A tryptophan sits near the start of this target's chain, in a short strand with arginines on either side of it. Large, flat and oily, it is the most distinctive feature of the site. The target is a plasmid stabilization system protein from Acidicapsa dinghuensis, possibly one domain of it, and the binder is a nanobody (VHH). Each chain is numbered sequentially from its first residue.

Target: MRIRWLRQALRTLDEEATYIAADDKTAARLVVGRILEAVERLSEQPGAGRPGRVPGTRELVVRNTRYILPYRVRGDTIEILRVFHASRRPPKRW

Starting binder: QVQLVESGGGLVQAGGSLRLSCTASGRSIDDYMMAWFRQAPGKEREFLATVLGIDGRTYYMDSVKGRFTISRDKGKNTVYLQMDSLKPEDTAVYYCTAVDYSDDGSAYWGQGTQVTVSS

The two are predicted to dock like this:
Amino acid sequence: MRIRWLRQALRTLDEEATYIAADDKTAARLVVGRILEAVERLSEQPGAGRPGRVPGTRELVVRNTRYILPYRVRGDTIEILRVFHASRRPPKRW
Amino acid sequence: QVQLVESGGGLVQAGGSLRLSCTASGRSIDDYMMAWFRQAPGKEREFLATVLGIDGRTYYMDSVKGRFTISRDKGKNTVYLQMDSLKPEDTAVYYCTAVDYSDDGSAYWGQGTQVTVSS
């Protein structure tokens, strides 16, 4: 399936990577790599996430990180909604 | 839309070097998150390196850090992967990817270039 990153997903990826890198560049590299590999895996297995806390979405836990990827399936496309730190309260809408 | 064309792959002896190129047609590469992946036979695709488009920060997996360098040439609208100290386990098809920051967030892939490292 095709991957489409919403603008806010790209923004949150960059913000989180920047935040981690300020203290630990090695950790930032690992987190970015794991997120990008998880997104690629979703293109092959769109049902890999769990039902999301926001209706109409799913959530993929990125293994060995504190991040989740809320996403949704639209036709042949997987839309990545955010890069979201699991310790935060999710919004009512993405 | 962007088209990505990889080049620079080939056969090299262990310890050698190659530079892969990924030329983008259309918009500036600064409008994309550019990345390199590889896929060895019988294995899943593996992330290697990325350059984020907003401030040009680079990130590398530990398996290639210190040996591989991602860089950009805006004048040629090209992203490079300089690969030094190559090992037989680096043998794979190498793919360039781009994610569009400036439009609809679509992800694009090149067709790949083969790198073979002999003992």

The tryptophan is Trp5, in the strand Arg2 to Trp5. The helices that follow add oily side chains (Leu10, Leu13, Val32, Leu36), acids (Asp14, Glu37, Glu40) and more arginines (Arg7, Arg29, Arg41). A binder here can meet grease, both charges and a strand edge. Every structure and every change in binding described below is computed; none has been measured. The starting binder has no pose reliable enough to read contacts from. Each step changes the running best, the strongest predicted binder so far.

## Step 1: positions 50, 55 and 101

Three substitutions go in together: Thr50Pro and Asp55Leu in CDR2, and Tyr101Gly in CDR3. What the old residues touch is unknown, since the starting pose can't be trusted.

Predicted binding is weaker, and the starting design remains the running best. The variant has no dependable pose either, so the contacts offer no explanation, and the three changes can't be told apart.

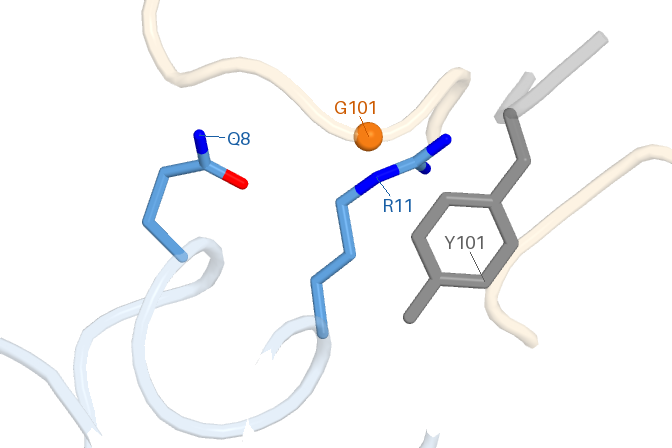
Tyr101Gly, with the old side chain gray, the new one orange and target residues Gln8 and Arg11 blue; the old binder is laid onto the new pose. These views use one predicted model apiece and draw its polar contacts as dashes; only those that persist from model to model count as bonds in the text.

## Step 2: position 101

Tyr101Lys is made alone, in the middle of CDR3. The contacts of the old tyrosine are again unknown.

The variant is expected to be a much stronger binder, and it becomes the running best. The complex now has a pose that can be read, in which the binder's Lys101 makes only slight contact with the target's Arg7 and Leu10. Contacts this light do not account for so large a gain, least of all with a lysine beside an arginine.

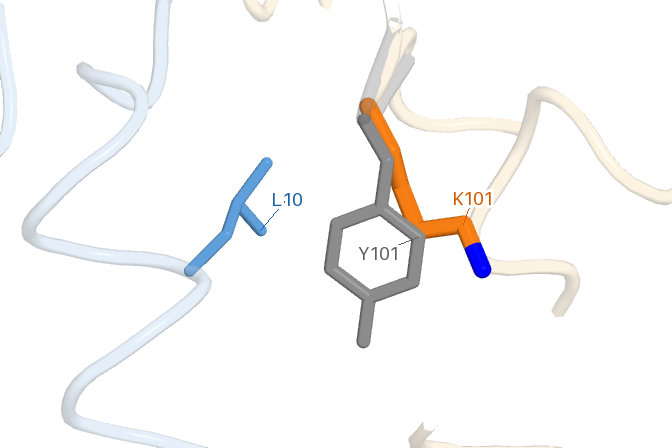
Tyr101Lys, shown with target residue Leu10.

## Step 3: positions 50 and 107

Thr50Val in CDR2 joins Ala107Tyr near the end of CDR3. Thr50 packs against the target's Leu36. Ala107 packs against Ile3 and pairs with it, backbone to backbone, through a hydrogen bond.

This pair is expected to bind much more weakly, so the running best is unchanged. Val50 keeps the Leu36 contact. Tyr107 still packs on Ile3 and adds packing and a hydrogen bond to Glu40, but the backbone pairing with Ile3 is gone. Perhaps the bulky ring costs more by disturbing that pairing than it earns at Glu40.

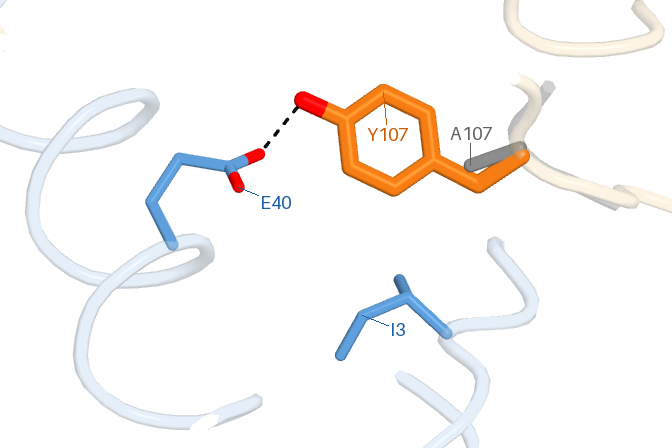
Ala107Tyr, shown with target residues Ile3 and Glu40.

## Step 4: position 105

Gly105Arg is a single substitution in CDR3. Gly105 has no side chain, and its backbone hydrogen-bonds to the backbone of the target's Trp5.

Much weaker binding is predicted, and the glycine stays. No trustworthy pose remains for Arg105. A likely reason is size: a long side chain may not fit where the two backbones run close together.

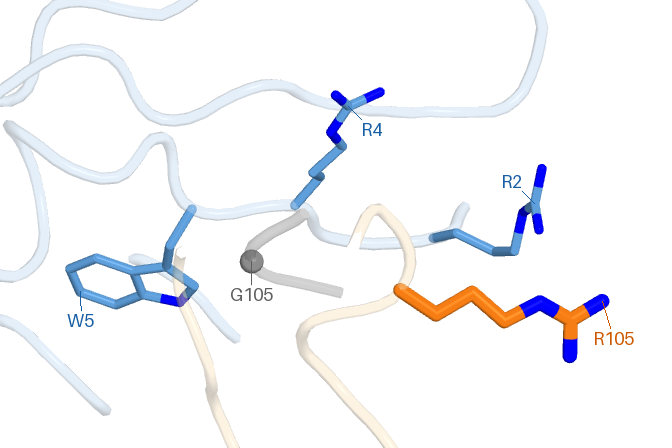
Gly105Arg, shown with target residues Arg2, Arg4 and Trp5; the variant is laid onto the earlier design's pose.

## Step 5: positions 53, 103 and 104

Gly53Leu in CDR2 is combined with Asp103Ser and Asp104Ser in CDR3. Gly53 lightly touches the target's Asp14, Asp103 lightly touches Arg7, and the backbone of Asp104 hydrogen-bonds to Arg4.

The triple variant is expected to be a weaker binder and is not carried forward. Leu53 now packs on Leu10, while Ser103 and Ser104 keep the contacts of the aspartates they replace. Nearby, Ile54 gains packing and a backbone hydrogen bond at Asp14, and Ser102 gains a backbone hydrogen bond to Arg7. Leu52, however, loses its packing on Leu13. That lost oily contact may matter, but the tally of contacts does not settle the result.

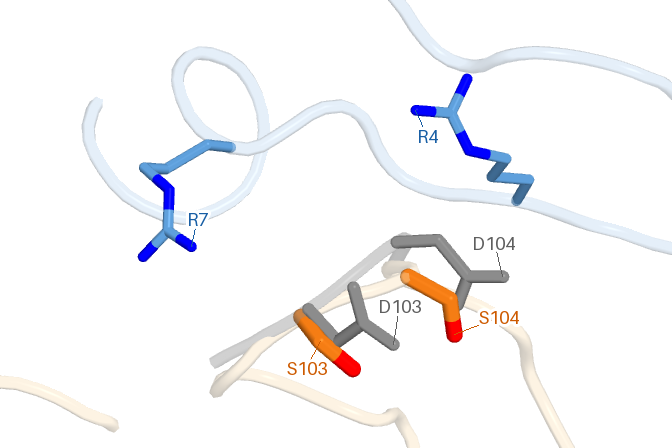
Asp104Ser and Asp103Ser, shown with target residues Arg4 and Arg7.

## Step 6: positions 33 and 99

Met33Tyr in CDR1 is paired with Val99Ala in CDR3. Met33 packs on the target's Leu13, and Val99 packs on Trp5 and Leu10.

Predicted binding is much weaker, and the running best stands. Neither new residue has a pose to rely on. Alanine is probably too small to cover Trp5 and Leu10 as valine does, though the tyrosine could equally be at fault.

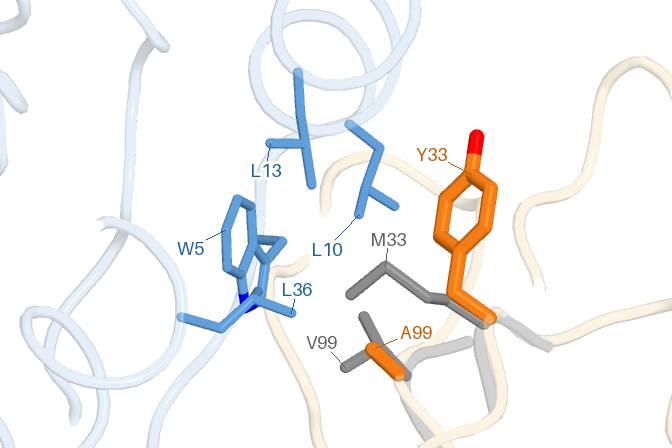
Met33Tyr and Val99Ala, shown with target residues Trp5, Leu10, Leu13 and Leu36; the variant is laid onto the earlier design's pose.

## Step 7: positions 57, 104 and 106

Arg57Tyr in CDR2 comes with Asp104Tyr and Ser106Pro in CDR3. Arg57 grazes the target's Thr18 and Ala21, Asp104 offers its backbone hydrogen bond to Arg4, and Ser106 lightly meets Ile3 and Arg4.

The result is a variant expected to bind much more weakly, and it is set aside. With no reliable pose and three changes at once, the contacts cannot say which substitution does the damage.

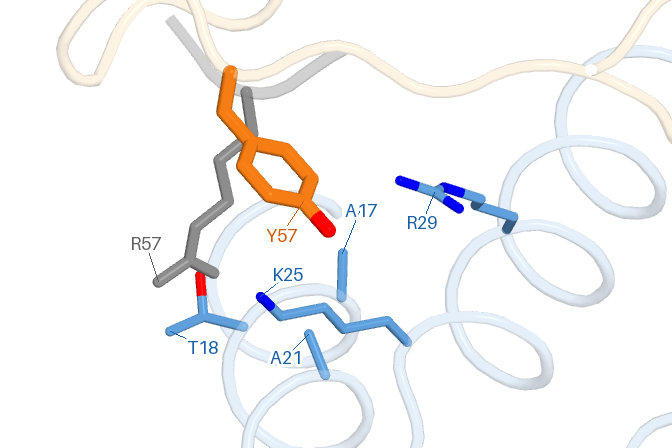
Arg57Tyr, shown with target residues Ala17, Thr18, Ala21, Lys25 and Arg29; the variant is laid onto the earlier design's pose.

## Step 8: positions 59, 105 and 106

Tyr59Phe in CDR2 is made with Gly105Gln and Ser106Thr in CDR3. Tyr59 packs across the target's Ala17, Ala28, Arg29 and Val32. Gly105 holds the backbone pairing with Trp5, and Ser106 touches Ile3 and Arg4 lightly.

This variant, too, is predicted to bind much more weakly, and the running best does not change. Its pose is unreliable. Glutamine, like the arginine tried earlier at 105, puts bulk where glycine has none, which may be the trouble, but the other two changes are not excluded.

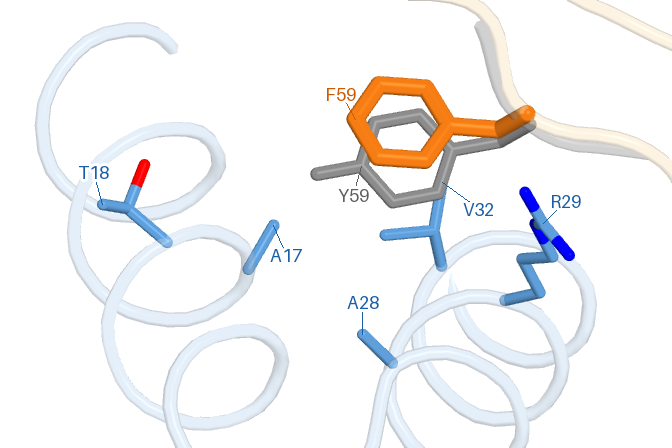
Tyr59Phe, shown with target residues Ala17, Thr18, Ala28, Arg29 and Val32; the variant is laid onto the earlier design's pose.

## Step 9: positions 102, 103 and 107

All three substitutions lie in CDR3: Ser102Tyr, Asp103Tyr and Ala107Lys. Ser102 and Asp103 each make light contact with the target's Arg7, and Ala107 packs on and pairs with Ile3.

Predicted binding is about the same, so the running best is kept. Tyr102 forms a backbone hydrogen bond to Arg7, while Tyr103 has no steady contact. Lys107 keeps everything alanine had at Ile3 and adds a salt bridge with Glu40, as opposite charges should. The binder's Arg45 meanwhile loses its packing on Glu40, which may offset part of that gain.

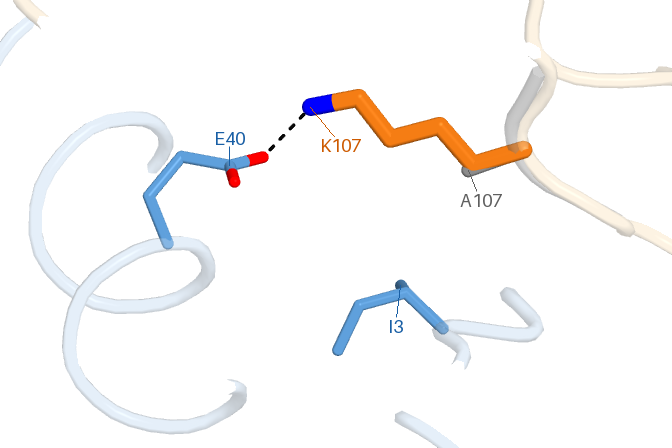
Ala107Lys, shown with target residues Ile3 and Glu40.

## Step 10: positions 99, 105 and 106

Val99His, Gly105Val and Ser106Thr are made together in CDR3. The old residues are the valine packed on Trp5 and Leu10, the glycine paired with the backbone of Trp5, and the serine lightly touching Ile3 and Arg4.

The variant is expected to be a much weaker binder and goes no further. No dependable pose survives. Histidine is more polar than valine and probably suits the oily Leu10 less well, but the side chain added at 105 is just as plausible a cause.

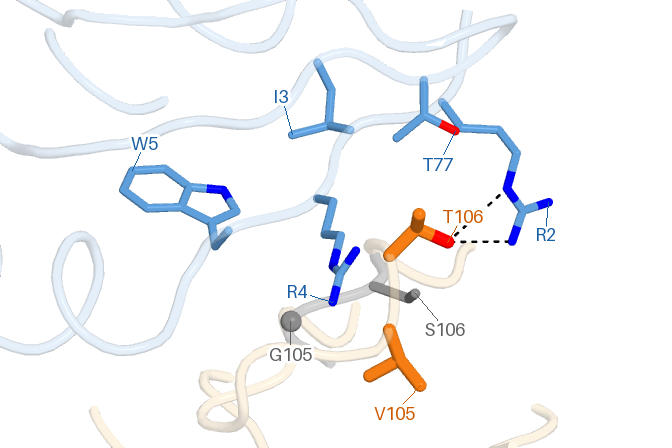
Ser106Thr and Gly105Val, shown with target residues Arg2, Ile3, Arg4, Trp5 and Thr77.

## Step 11: positions 59 and 101

Tyr59Ile in CDR2 is joined by Lys101Tyr, which restores the starting residue in CDR3. Tyr59 packs on the target's Ala17, Ala28, Arg29 and Val32, and Lys101 only brushes Arg7 and Leu10.

Much weaker binding is predicted, and both old residues stay. Ile59 reaches only Arg29 and Val32, while Tyr101 packs on Leu10. Tyr60 gains a backbone hydrogen bond to Arg29, but the binder's Asp55 now lies close to Asp14, a like charge. Isoleucine's smaller surface may explain part of the loss; the return of Tyr101 may explain the rest.

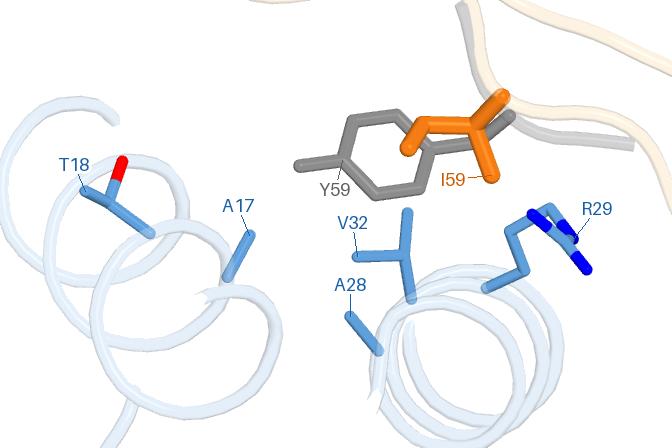
Tyr59Ile, shown with target residues Ala17, Thr18, Ala28, Arg29 and Val32.

## Step 12: positions 52 and 57

Leu52Phe and Arg57His both fall in CDR2. Leu52 packs on the target's Leu13, Asp14 and Val32, and Arg57 lightly touches Thr18 and Ala21.

The pair is expected to bind much more weakly and is dropped. Neither residue has a pose worth reading. Phenylalanine is oily like leucine but larger, so it may not fit the same space, though histidine at 57 could also be responsible.

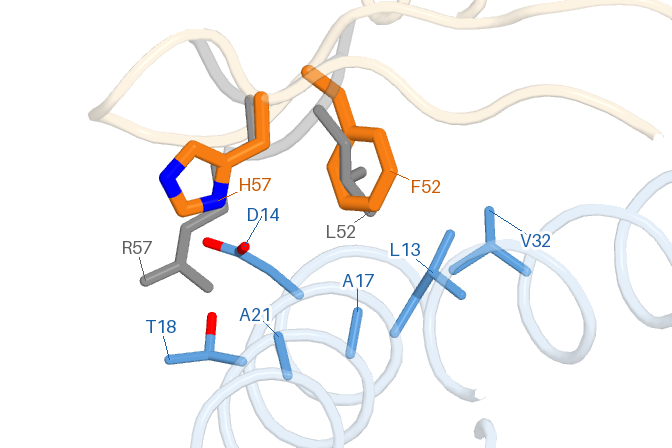
Leu52Phe and Arg57His, shown with target residues Leu13, Asp14, Ala17, Thr18, Ala21 and Val32.

## Step 13: positions 99 and 103

Val99Ile and Asp103Gly are made together in CDR3. Val99 packs on the target's Trp5 and Leu10, and Asp103 lightly touches Arg7.

Predicted binding is stronger, and this variant becomes the running best. Ile99 packs on the same two residues, Gly103 still touches Arg7 lightly, and Met33 in CDR1 gains packing on Leu36. Isoleucine is slightly larger than valine and just as oily, which may help at Trp5 and Leu10, but the glycine cannot be ruled out as the source.

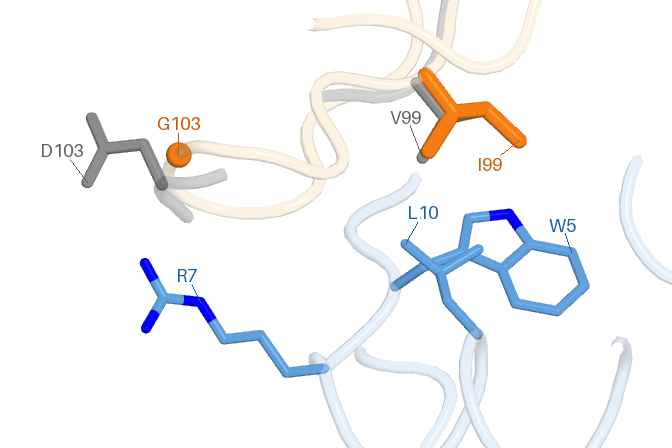
Val99Ile and Asp103Gly, shown with target residues Trp5, Arg7 and Leu10.

## Step 14: positions 59, 99 and 104

Tyr59Phe in CDR2 is combined with Ile99Phe and Asp104Glu in CDR3. Tyr59 covers the target's Ala17, Ala28, Arg29 and Val32, Ile99 packs on Trp5 and Leu10, and Asp104 now makes only light contact with Arg4 and Trp5.

Predicted binding is much weaker, and the running best holds. The pose is again unreliable. A phenylalanine at 99 may be too big for the space isoleucine fills, but nothing here separates the three changes.

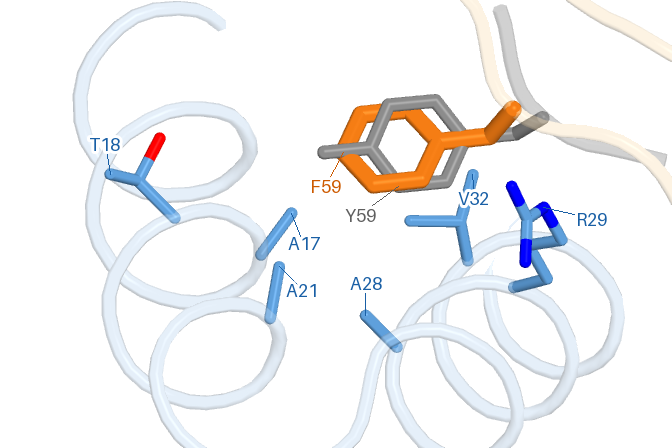
Tyr59Phe, shown with target residues Ala17, Thr18, Ala21, Ala28, Arg29 and Val32.

## Step 15: positions 104, 106 and 107

Asp104Ser, Ser106Leu and Ala107Arg sit close together in CDR3. Asp104 and Ser106 touch their neighbors lightly, the first at the target's Arg4 and Trp5, the second at Ile3 and Arg4. Ala107 packs on and pairs with Ile3.

The variant is expected to be a stronger binder, and it becomes the running best. Ser104 makes a backbone hydrogen bond to Arg4, and Leu106 packs on Arg4. Arg107 keeps the pairing and packing at Ile3 and adds a salt bridge with Glu40. Phe37 gains packing on Glu40, while Arg45 gives up its own packing and salt bridge there. The new contacts fit the gain, though the share of each substitution is unknown.

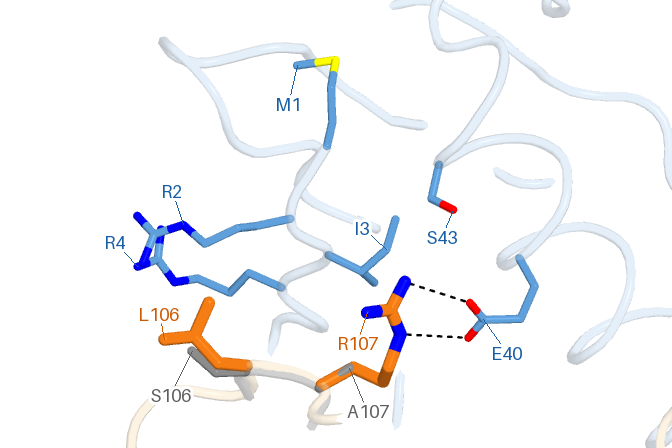
Ala107Arg and Ser106Leu, shown with target residues Met1, Arg2, Ile3, Arg4, Glu40 and Ser43.

## Step 16: positions 59, 104 and 107

Tyr59Gln in CDR2 is made with Ser104Lys and Arg107Ala in CDR3. Tyr59 has its broad packing on the target's Ala17, Ala28, Arg29 and Val32, Ser104 its backbone hydrogen bond to Arg4, and Arg107 its pairing with Ile3 and salt bridge with Glu40.

Much weaker binding is predicted, and none of the three is kept. Gln59 packs on Arg29 alone. Lys104 keeps the backbone hydrogen bond, and Ala107 keeps Ile3 but loses the salt bridge, which Arg45 takes up instead. Phe37 loses Glu40, and Leu52 loses Leu13 and Asp14. Glutamine is polar and lacks tyrosine's ring, so the shrunken oily contact is a likely contributor.

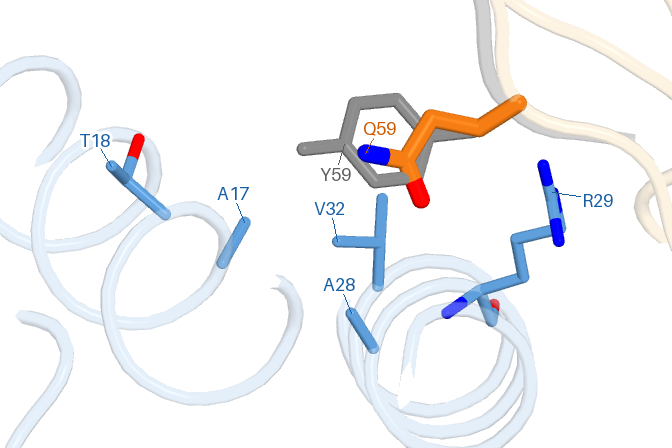
Tyr59Gln, shown with target residues Ala17, Thr18, Ala28, Arg29 and Val32.

## Step 17: positions 59, 104 and 107

Tyr59Asp, Ser104Tyr and Arg107Met revisit the same three positions. The old contacts are those of the running best: tyrosine packed on the target's Ala17, Ala28, Arg29 and Val32, serine bound through its backbone to Arg4, and arginine at Ile3 and Glu40.

The variant is expected to be a weaker binder, and the running best is unchanged. Asp59 has no steady contact. Tyr104 keeps the backbone hydrogen bond, and Met107 keeps Ile3 but not the salt bridge. Arg45 regains packing on Glu40, Ile54 packs on Leu10, Met61 packs on Arg29, and Lys65 no longer crowds Arg29 with a like charge, but Leu52 again leaves Leu13 and Asp14. A small, charged aspartate probably cannot replace tyrosine's wide contact.

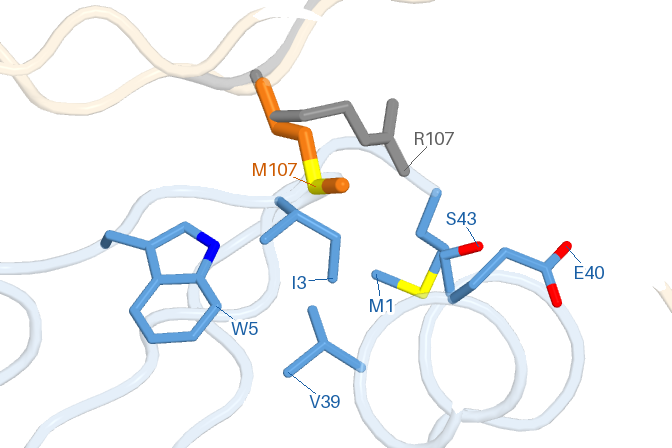
Arg107Met, shown with target residues Met1, Ile3, Trp5, Val39, Glu40 and Ser43.

## The overall best

The best design is the one reached with Asp104Ser, Ser106Leu and Ala107Arg. It also carries Tyr101Lys, Val99Ile and Asp103Gly, and its predicted binding is much stronger than that of the starting design.

Final binder: QVQLVESGGGLVQAGGSLRLSCTASGRSIDDYMMAWFRQAPGKEREFLATVLGIDGRTYYMDSVKGRFTISRDKGKNTVYLQMDSLKPEDTAVYYCTAIDKSGSGLRYWGQGTQVTVSS

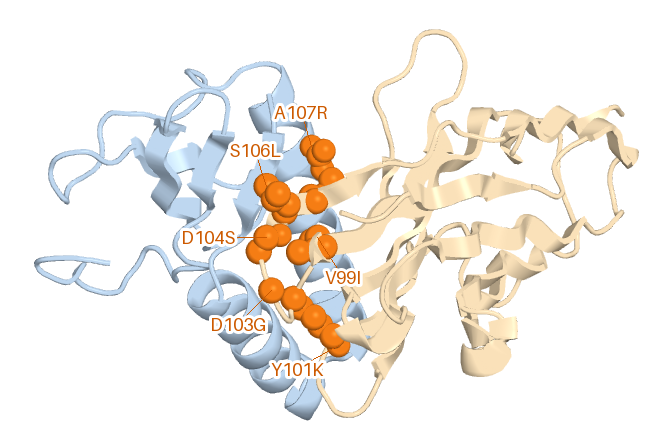
The whole final complex, with the target pale blue, the binder pale orange and the side chains that differ from the start as orange spheres.

## What this target wants from a binder

The predictions favor a CDR3 that pairs with the target's first strand. Position 105 should stay glycine: arginine alone is predicted to do great harm there, and glutamine and valine appear only in much weaker combinations. Position 107 should keep its backbone pairing with Ile3. A long basic side chain can add a salt bridge with Glu40, although lysine came with no overall gain and arginine's benefit is not isolated.

Position 99 calls for a mid-sized oily side chain against Trp5 and Leu10. Isoleucine and valine serve, while alanine, histidine and phenylalanine all appear in much weaker variants, never alone. At 101, lysine is strongly favored over tyrosine, for reasons the contacts do not show.

In CDR2, tyrosine at 59 is the safest choice, covering Ala17, Ala28, Arg29 and Val32. Every variant that replaces it is predicted to be weaker, though always with other changes present. Leucine at 52, packed on Leu13 and Asp14, and arginine at 57, hydrogen-bonded to Thr18 in the final design, also look worth keeping. The framework helps, with Phe47 packing on Leu36, Glu44 pairing with Arg41 and Asp62 with Arg29.

What to avoid, on these predictions, is bulk at 105, a side chain at 99 that is too small, too polar or too large, and the loss of tyrosine's broad surface at 59.